Engineer: The surface to cover belongs to a PadR-like transcriptional regulator from Clostridia. It spans helices, strands and a loop, mixing aromatic and charged side chains.

The target sequence is MFSKDIIKGNMNLIVLSSLIDGEKYGYEITKVVQNLTEGAIQLKEGSLYPTLHKLEKDKLIEGYWVQQDPGKPSRKYYRITDEGIKTVEQEKQRWKFYINVMGRVIYGDPNT

The starting minibinder, 71 residues long, is DDEEIRDQFFEVYFEEDIEEFAEIARYYKKEKGAEFVREVVDYILAAAEENGFEIFDEEELRKFVEEVLNE

Predicted structure:
């Protein structure tokens, strides 16, 4: 039940976080996020791949091709870099701040 | 499964590798049929328009894929 705008604004953090525990190709990223959120977030290729390309360009992830069985097409796997991990930790703190600030507006600040 | 296959086409589409796109089109024509490949191309191009990007020209990609499917 998330707005498309909220998901778009957090795509980098969603994708980077999905790669913390190991490398994945694009389809696996979508399934991991879908499973973790019990279907609340369903990443589409049209949003996912532009995000992956931006993250790779920014060197927060790195991509490499893995040959499947002979004759089968290869798949591109993505691995989070050390800089990507640092970015996730920074974004976690920004997210905490965001929740606090927005909560004051939405629910009122009991101490103002 | 079909979602994974569509994702693979999208992956190659975004890498701008038309030769690899042709190879996976030939492979999945044999595995799933030509109409399945056409449906995947439709899906990609619809997503491209919806998200405001165009890696390959729509008419050129459709023409290219039809040539591959009719080899």
């Amino acid at each position: 039940m998330f707005s498309k705008d909220i998901i778009k604004g957090n795509m980098n953090l969603i994708v980077l976080s999905s790669l913390i525990d190991g490398e994945k190709y694009g389809y696996e990223i979508t399934k991991v996020v879908q499973n973790l959120t019990e279907g609340a977030i369903q990443l589409k290729e049209g949003s996912l791949y532009p995000t992956l390309h931006k993250l790779e360009k920014d060197k927060l992830i790195e991509g490499y091709w893995v040959q499947q069985d002979p004759g089968k097409p290869s798949r591109k796997y993505y691995r989070i870099t050390d800089e990507g991990i640092k970015t996730v930790e920074q974004e976690k703190q920004r997210w905490k701040f965001y929740i606090n600030v927005m909560g004051r507006v939405i629910y009122g600040d009991p101490n103002t | 499964d079909d979602e994974e296959i569509r994702d693979q086409f999208f992956e190659v589409y975004f890498e701008e590798d038309i030769e690899e796109f042709a190879e996976i089109a030939r492979y999945y024509k044999k595995e799933k049929g030509a109409e399945f490949v056409r449906e995947v191309v439709d899906y990609i191009l619809a997503a491209a328009e919806e998200n405001g990007f165009e890696i390959f020209d729509e008419e050129e990609l459709r023409k290219f894929v039809e040539e591959v499917l009719n080899e």

Analyst: The binder's first helix makes most of the contacts, with help from the other two helices and from loop residues. All structures and binding effects here are computed, and only experiments could confirm them.

Engineer: What happens with binder Gln8 to Ser, in the first helix?

Analyst: It is predicted to be tolerated, with no real change. Serine still rests against target Arg75 but loses glutamine's hydrogen bond to the target's Ser74 backbone, so that bond seems dispensable. The starting sequence remains the working design.

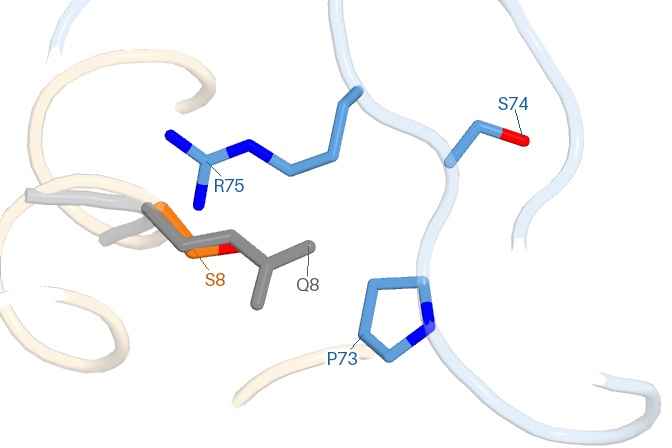
Gln8 to Ser near target Ser74 and Arg75, with the old side chain gray, the new one orange and target residues blue. Here and below, any dashes link polar atoms that lie close in one sampled model; some don't hold up in repeat predictions, and the text doesn't count them.

Engineer: And Asp7 to Glu with Phe14 to Ile, on the same helix?

Analyst: That candidate is predicted to be severely damaging. Binder Asp7 hydrogen-bonds to target Tyr49 and the Tyr27 backbone and pairs with Arg75, while binder Phe14 lies against target Tyr49, Pro50 and His53. No reliable placement emerges for the edited binder, so the cause is unclear.

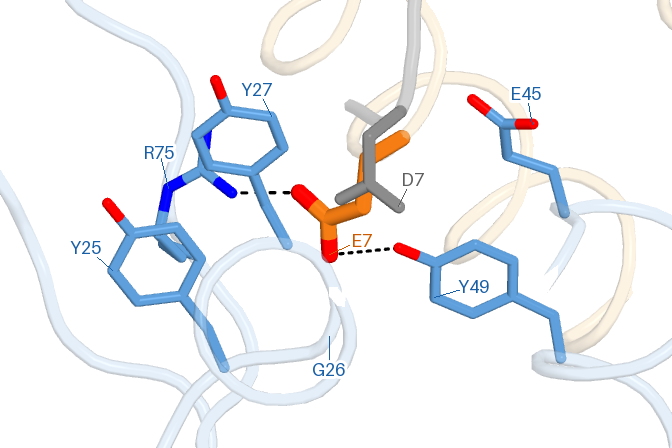
Asp7 to Glu among target Tyr27, Glu45, Tyr49 and Arg75.

Engineer: What about Glu11 to Ile, midway along that helix?

Analyst: Heavy damage is predicted. The glutamate touches target Tyr49 and Trp65, forms a salt bridge with Arg75 and hydrogen-bonds to the Lys76 backbone. Isoleucine's side chain can make neither polar link, which may be why no convincing complex forms.

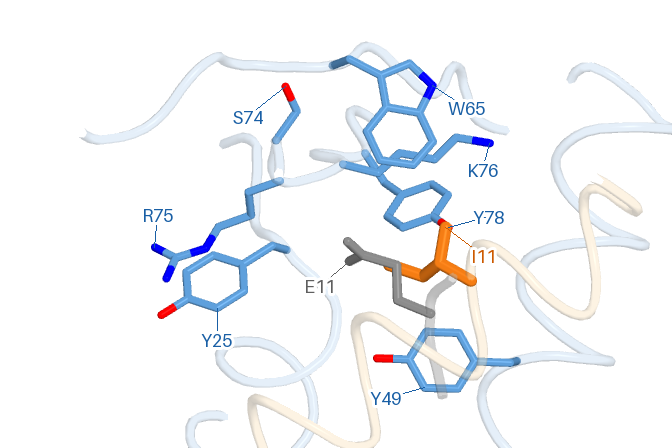
Glu11 to Ile beside target Tyr49, Trp65, Arg75 and Lys76.

Engineer: Suppose Glu11 to Gln comes with Phe14 to Ile?

Analyst: This too is predicted to be very damaging, and the binding geometry becomes uncertain. The binder gives up both a charge facing target Arg75 and a ring against target Pro50 and His53.

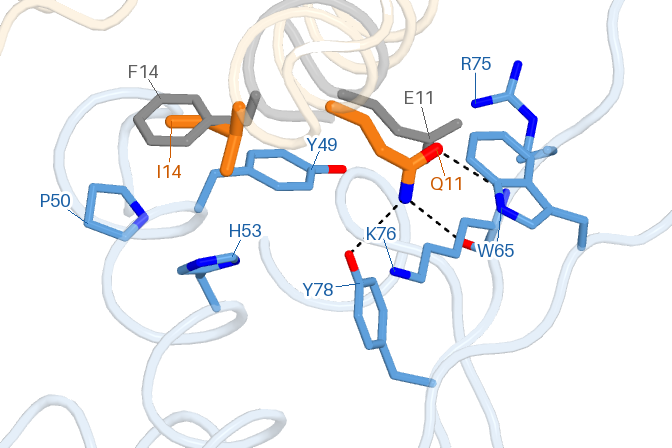
Glu11 to Gln and Phe14 to Ile near target Tyr49, Pro50, His53 and Arg75.

Engineer: How does Glu4 to Pro with Glu11 to Tyr fare?

Analyst: The pair is predicted to be strongly damaging, leaving no trustworthy structure. Binder Glu4, early in the first helix, hydrogen-bonds to target Tyr25. Proline cannot keep that bond, and tyrosine may crowd the site of binder Glu11, so either could contribute.

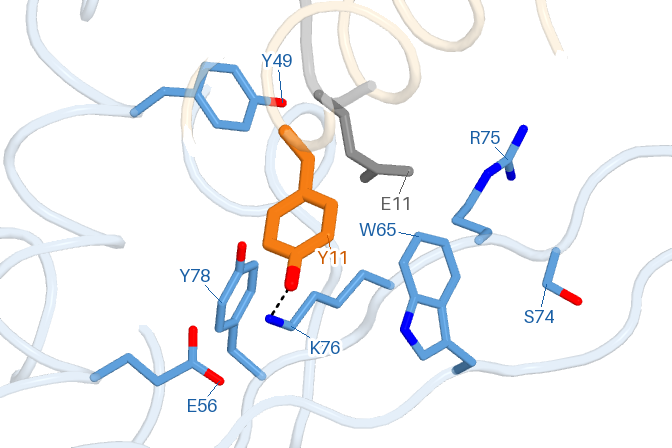
Glu11 to Tyr with target Tyr49, Trp65 and Arg75.

Engineer: And Phe14 to Ile by itself?

Analyst: It is predicted to be damaging, though less so than either pair containing it. Isoleucine retains target Tyr49 but loses Pro50 and His53, probably because it lacks the ring's reach. A new salt bridge from binder Arg6 to target Glu45 does not compensate.

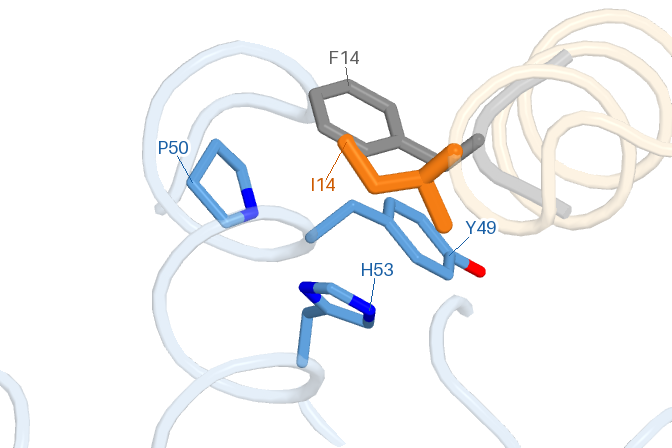
Phe14 to Ile facing target Tyr49, Pro50 and His53.

Engineer: What of Asp1 to Gln, at the binder's tip, with Phe14 to Val?

Analyst: The prediction is severe damage, with no dependable bound arrangement. Binder Asp1 hydrogen-bonds to target Tyr27 in the working design, and valine is even smaller than isoleucine. Lost packing is plausible, but neither edit is isolated.

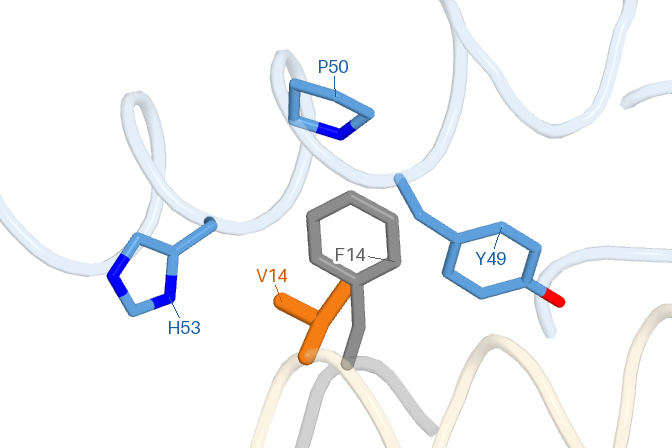
Phe14 to Val near target Tyr49, Pro50 and His53.

Engineer: And Glu4 to Ala with Phe14 to Leu?

Analyst: This candidate is predicted to be highly damaging and cannot be placed with confidence. Alanine lacks the group that bonds to target Tyr25, and leucine offers no flat face to target Pro50 and His53. Both losses may matter.

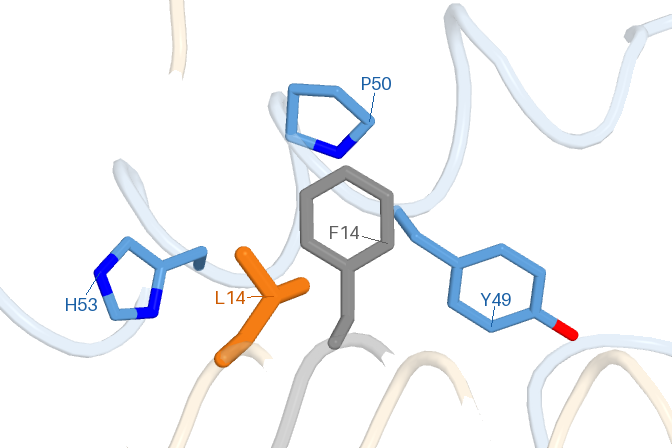
Phe14 to Leu beside target Tyr49, Pro50 and His53.

Engineer: What follows from Asp1 to Glu plus Phe10 to Val, in the first helix?

Analyst: Together they are predicted to be damaging. Position 1 loses its bond to target Tyr27, and valine keeps target Glu45 and Tyr49 but misses Gly46. Binder Glu11 and Phe14 also shed some packing, suggesting that the helix sits less snugly.

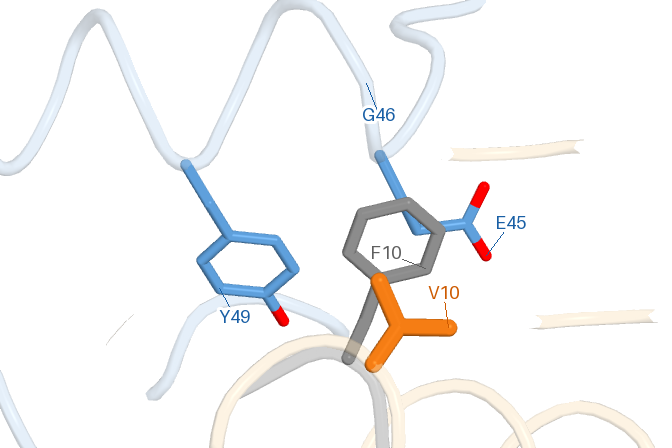
Phe10 to Val against target Glu45, Gly46 and Tyr49.

Engineer: How about Phe10 to Met?

Analyst: Methionine is predicted to be tolerated, with neither gain nor loss. It also misses target Gly46, and binder Phe14 leaves target His53, while binder Glu4 gains a salt bridge to target Arg75. A long, flexible hydrophobic chain apparently covers target Glu45 and Tyr49 well enough.

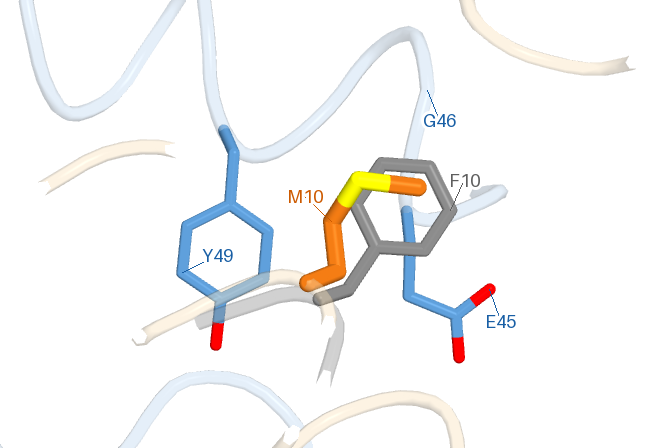
Phe10 to Met with target Glu45, Gly46 and Tyr49.

Engineer: And Glu11 to Gln with Phe53 to Leu, in the loop after the third helix?

Analyst: That is predicted to be tolerated, about level with the working design. Leucine keeps target Pro50 but loses Gly46. Glutamine preserves the hydrogen bond to the target's Lys76 backbone, while the salt bridge with target Arg75 passes to binder Glu4. Hydrogen bonding may therefore matter more than charge at position 11.

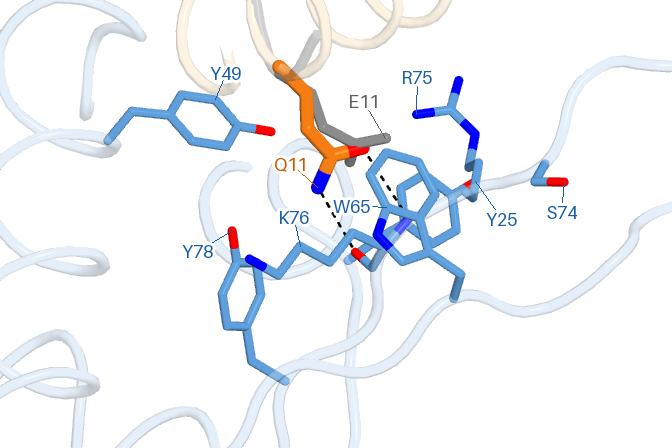
Glu11 to Gln near target Tyr49, Arg75 and Lys76.

Engineer: What does Phe14 to Arg do?

Analyst: It is predicted to be damaging. Arginine reaches target Tyr49 and His53 but not Pro50. Isoleucine misses that proline too, which suggests that covering it with an aromatic ring is valuable.

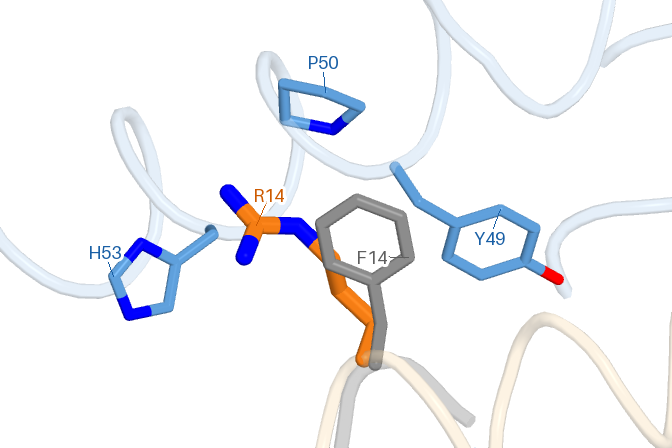
Phe14 to Arg beside target Tyr49, Pro50 and His53.

Engineer: And Glu20 to Arg, in the second helix?

Analyst: This edit is predicted to be advantageous and enters the working design. Glutamate only grazes target Pro73 and Ser74, whereas arginine lies against target Trp65, which binder Val12 now touches too. Arginine's flat, positive end suits aromatic rings, so better coverage of the tryptophan is a likely reason.

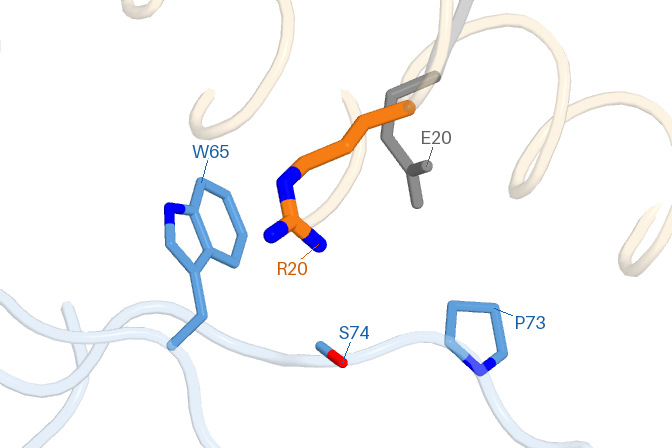
Glu20 to Arg near target Trp65, Pro73 and Ser74.

Engineer: From there, what about Ile24 to Glu, on the same helix?

Analyst: It is predicted to be tolerated but neutral, so it is not kept. Either side chain touches target Pro73. Binder Glu11 gains a hydrogen bond to target Tyr78, perhaps offsetting losses that include the salt bridge from binder Asp7 to target Arg75.

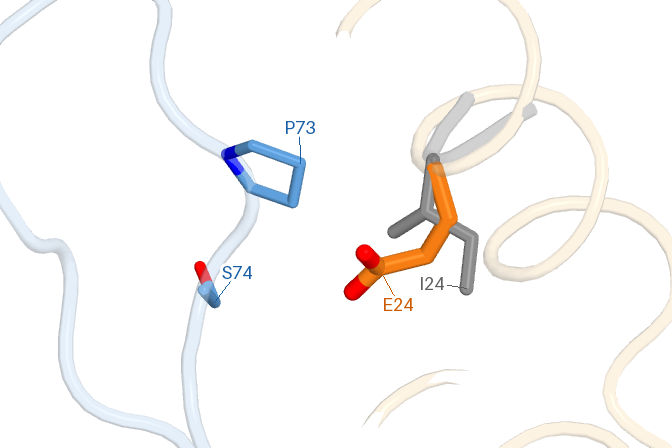
Ile24 to Glu beside target Pro73 and Ser74.

Engineer: How does Asp7 to Val turn out?

Analyst: Valine is predicted to be severely damaging. It still fits against target Tyr27, Glu45 and Tyr49, but aspartate's hydrogen bonds and salt bridge vanish. That polar network seems worth far more than relief from the like charge of target Glu45.

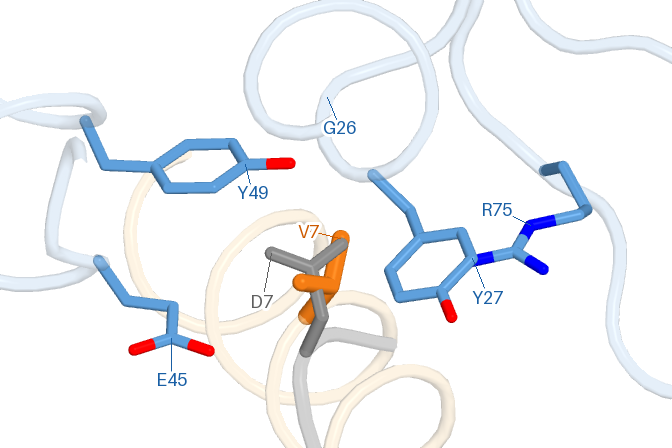
Asp7 to Val among target Tyr27, Glu45, Tyr49 and Arg75.

Engineer: And Glu11 to Leu with Tyr28 to Pro?

Analyst: Major damage is predicted, with no credible docking. Leucine cannot reproduce the polar links to target Arg75 and Lys76. Binder Tyr28 has no lasting target contact, but proline could disrupt the second helix.

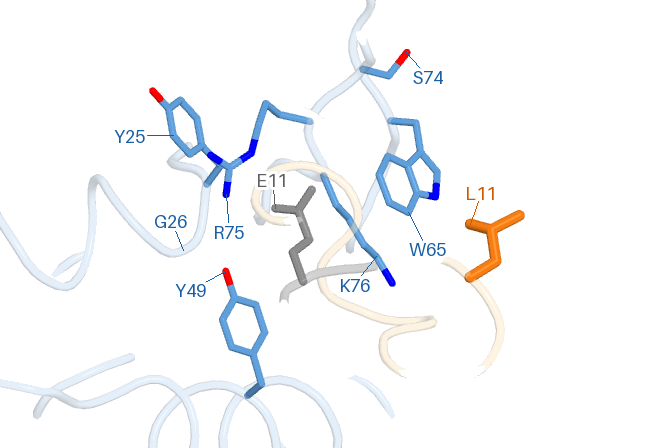
Edit Glu11 to Leu, laid onto the earlier design's pose, near target Tyr49, Arg75 and Lys76.

Engineer: What about Ile24 to Leu with Val40 to Ala, the latter in the third helix?

Analyst: The pair is predicted to be advantageous, and both edits join the working design. Leucine meets target Pro73 as isoleucine does, position 40 makes no stable target contact either way, and binder Asp7 loses its bond to the target's Tyr27 backbone. These contacts do not explain the gain, and neither edit can be credited alone.

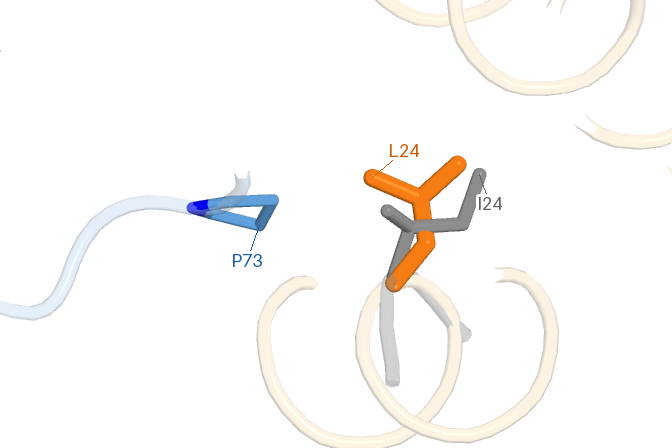
Ile24 to Leu next to target Pro73.

Engineer: And Glu35 to Asp, also in the third helix?

Analyst: The shorter acid is predicted to be tolerated, changing little, and is not adopted. Neither version engages the target consistently, and the charge is the same.

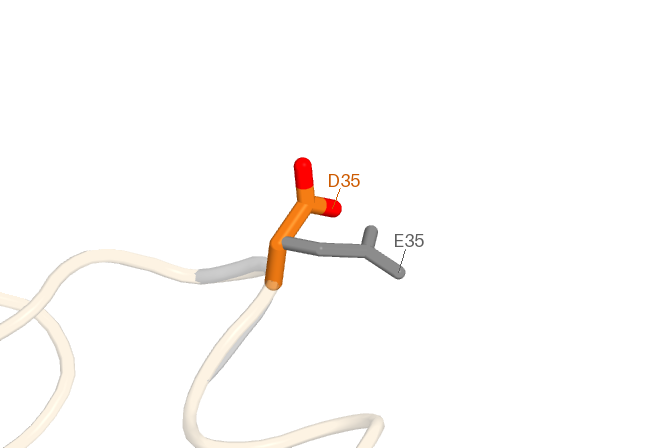
Glu35 to Asp, with no target residue close enough to draw.

Engineer: What if Gln8 to Phe accompanies Glu35 to Asp?

Analyst: That candidate is predicted to be tolerated, without benefit, so the working design stands. The ring contacts target Pro73 and Arg75 but forfeits the Ser74 hydrogen bond. Binder Glu11 loses some packing and trades its bond to target Lys76 for one to Tyr78. The exchanges appear to cancel.

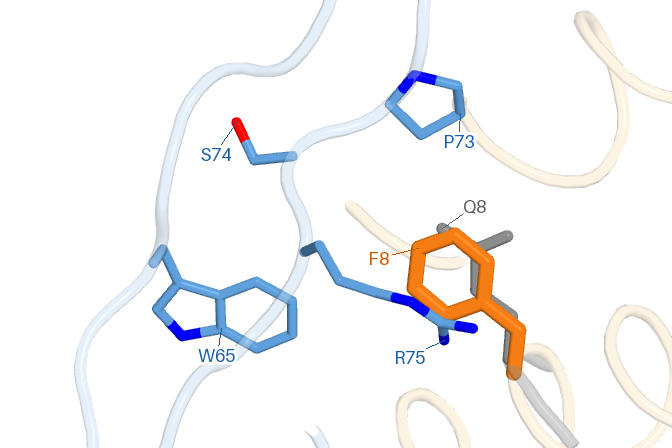
Gln8 to Phe near target Pro73, Ser74 and Arg75.

Engineer: Which design comes out best overall?

Analyst: The one carrying Glu20 to Arg, Ile24 to Leu and Val40 to Ala, which is predicted to be far better than the start. Its interface is confidently modelled, with binder Arg20 also hydrogen-bonding to target Ser74.

Its sequence is DDEEIRDQFFEVYFEEDIERFAELARYYKKEKGAEFVREAVDYILAAAEENGFEIFDEEELRKFVEEVLNE

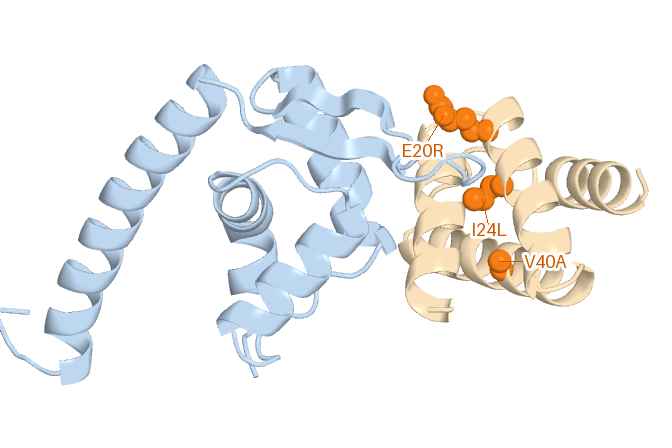
The whole final complex, with the target pale blue, the binder pale orange and side chains that differ from the start as orange spheres.

Engineer: So what does this target want from a binder?

Analyst: The predictions favor a first helix with aspartate at position 7 for target Tyr49 and Arg75, a hydrogen-bonding side chain such as glutamate at 11 for the target's Lys76 backbone, and phenylalanine at 14 across target Tyr49, Pro50 and His53. Binder position 10 suits phenylalanine or methionine, while 8 is permissive. They also favor arginine at 20 against target Trp65, and leucine at 24 together with alanine at 40. They argue against purely hydrophobic replacements at 7 or 11, and against trading the ring at 14 for an aliphatic side chain or arginine.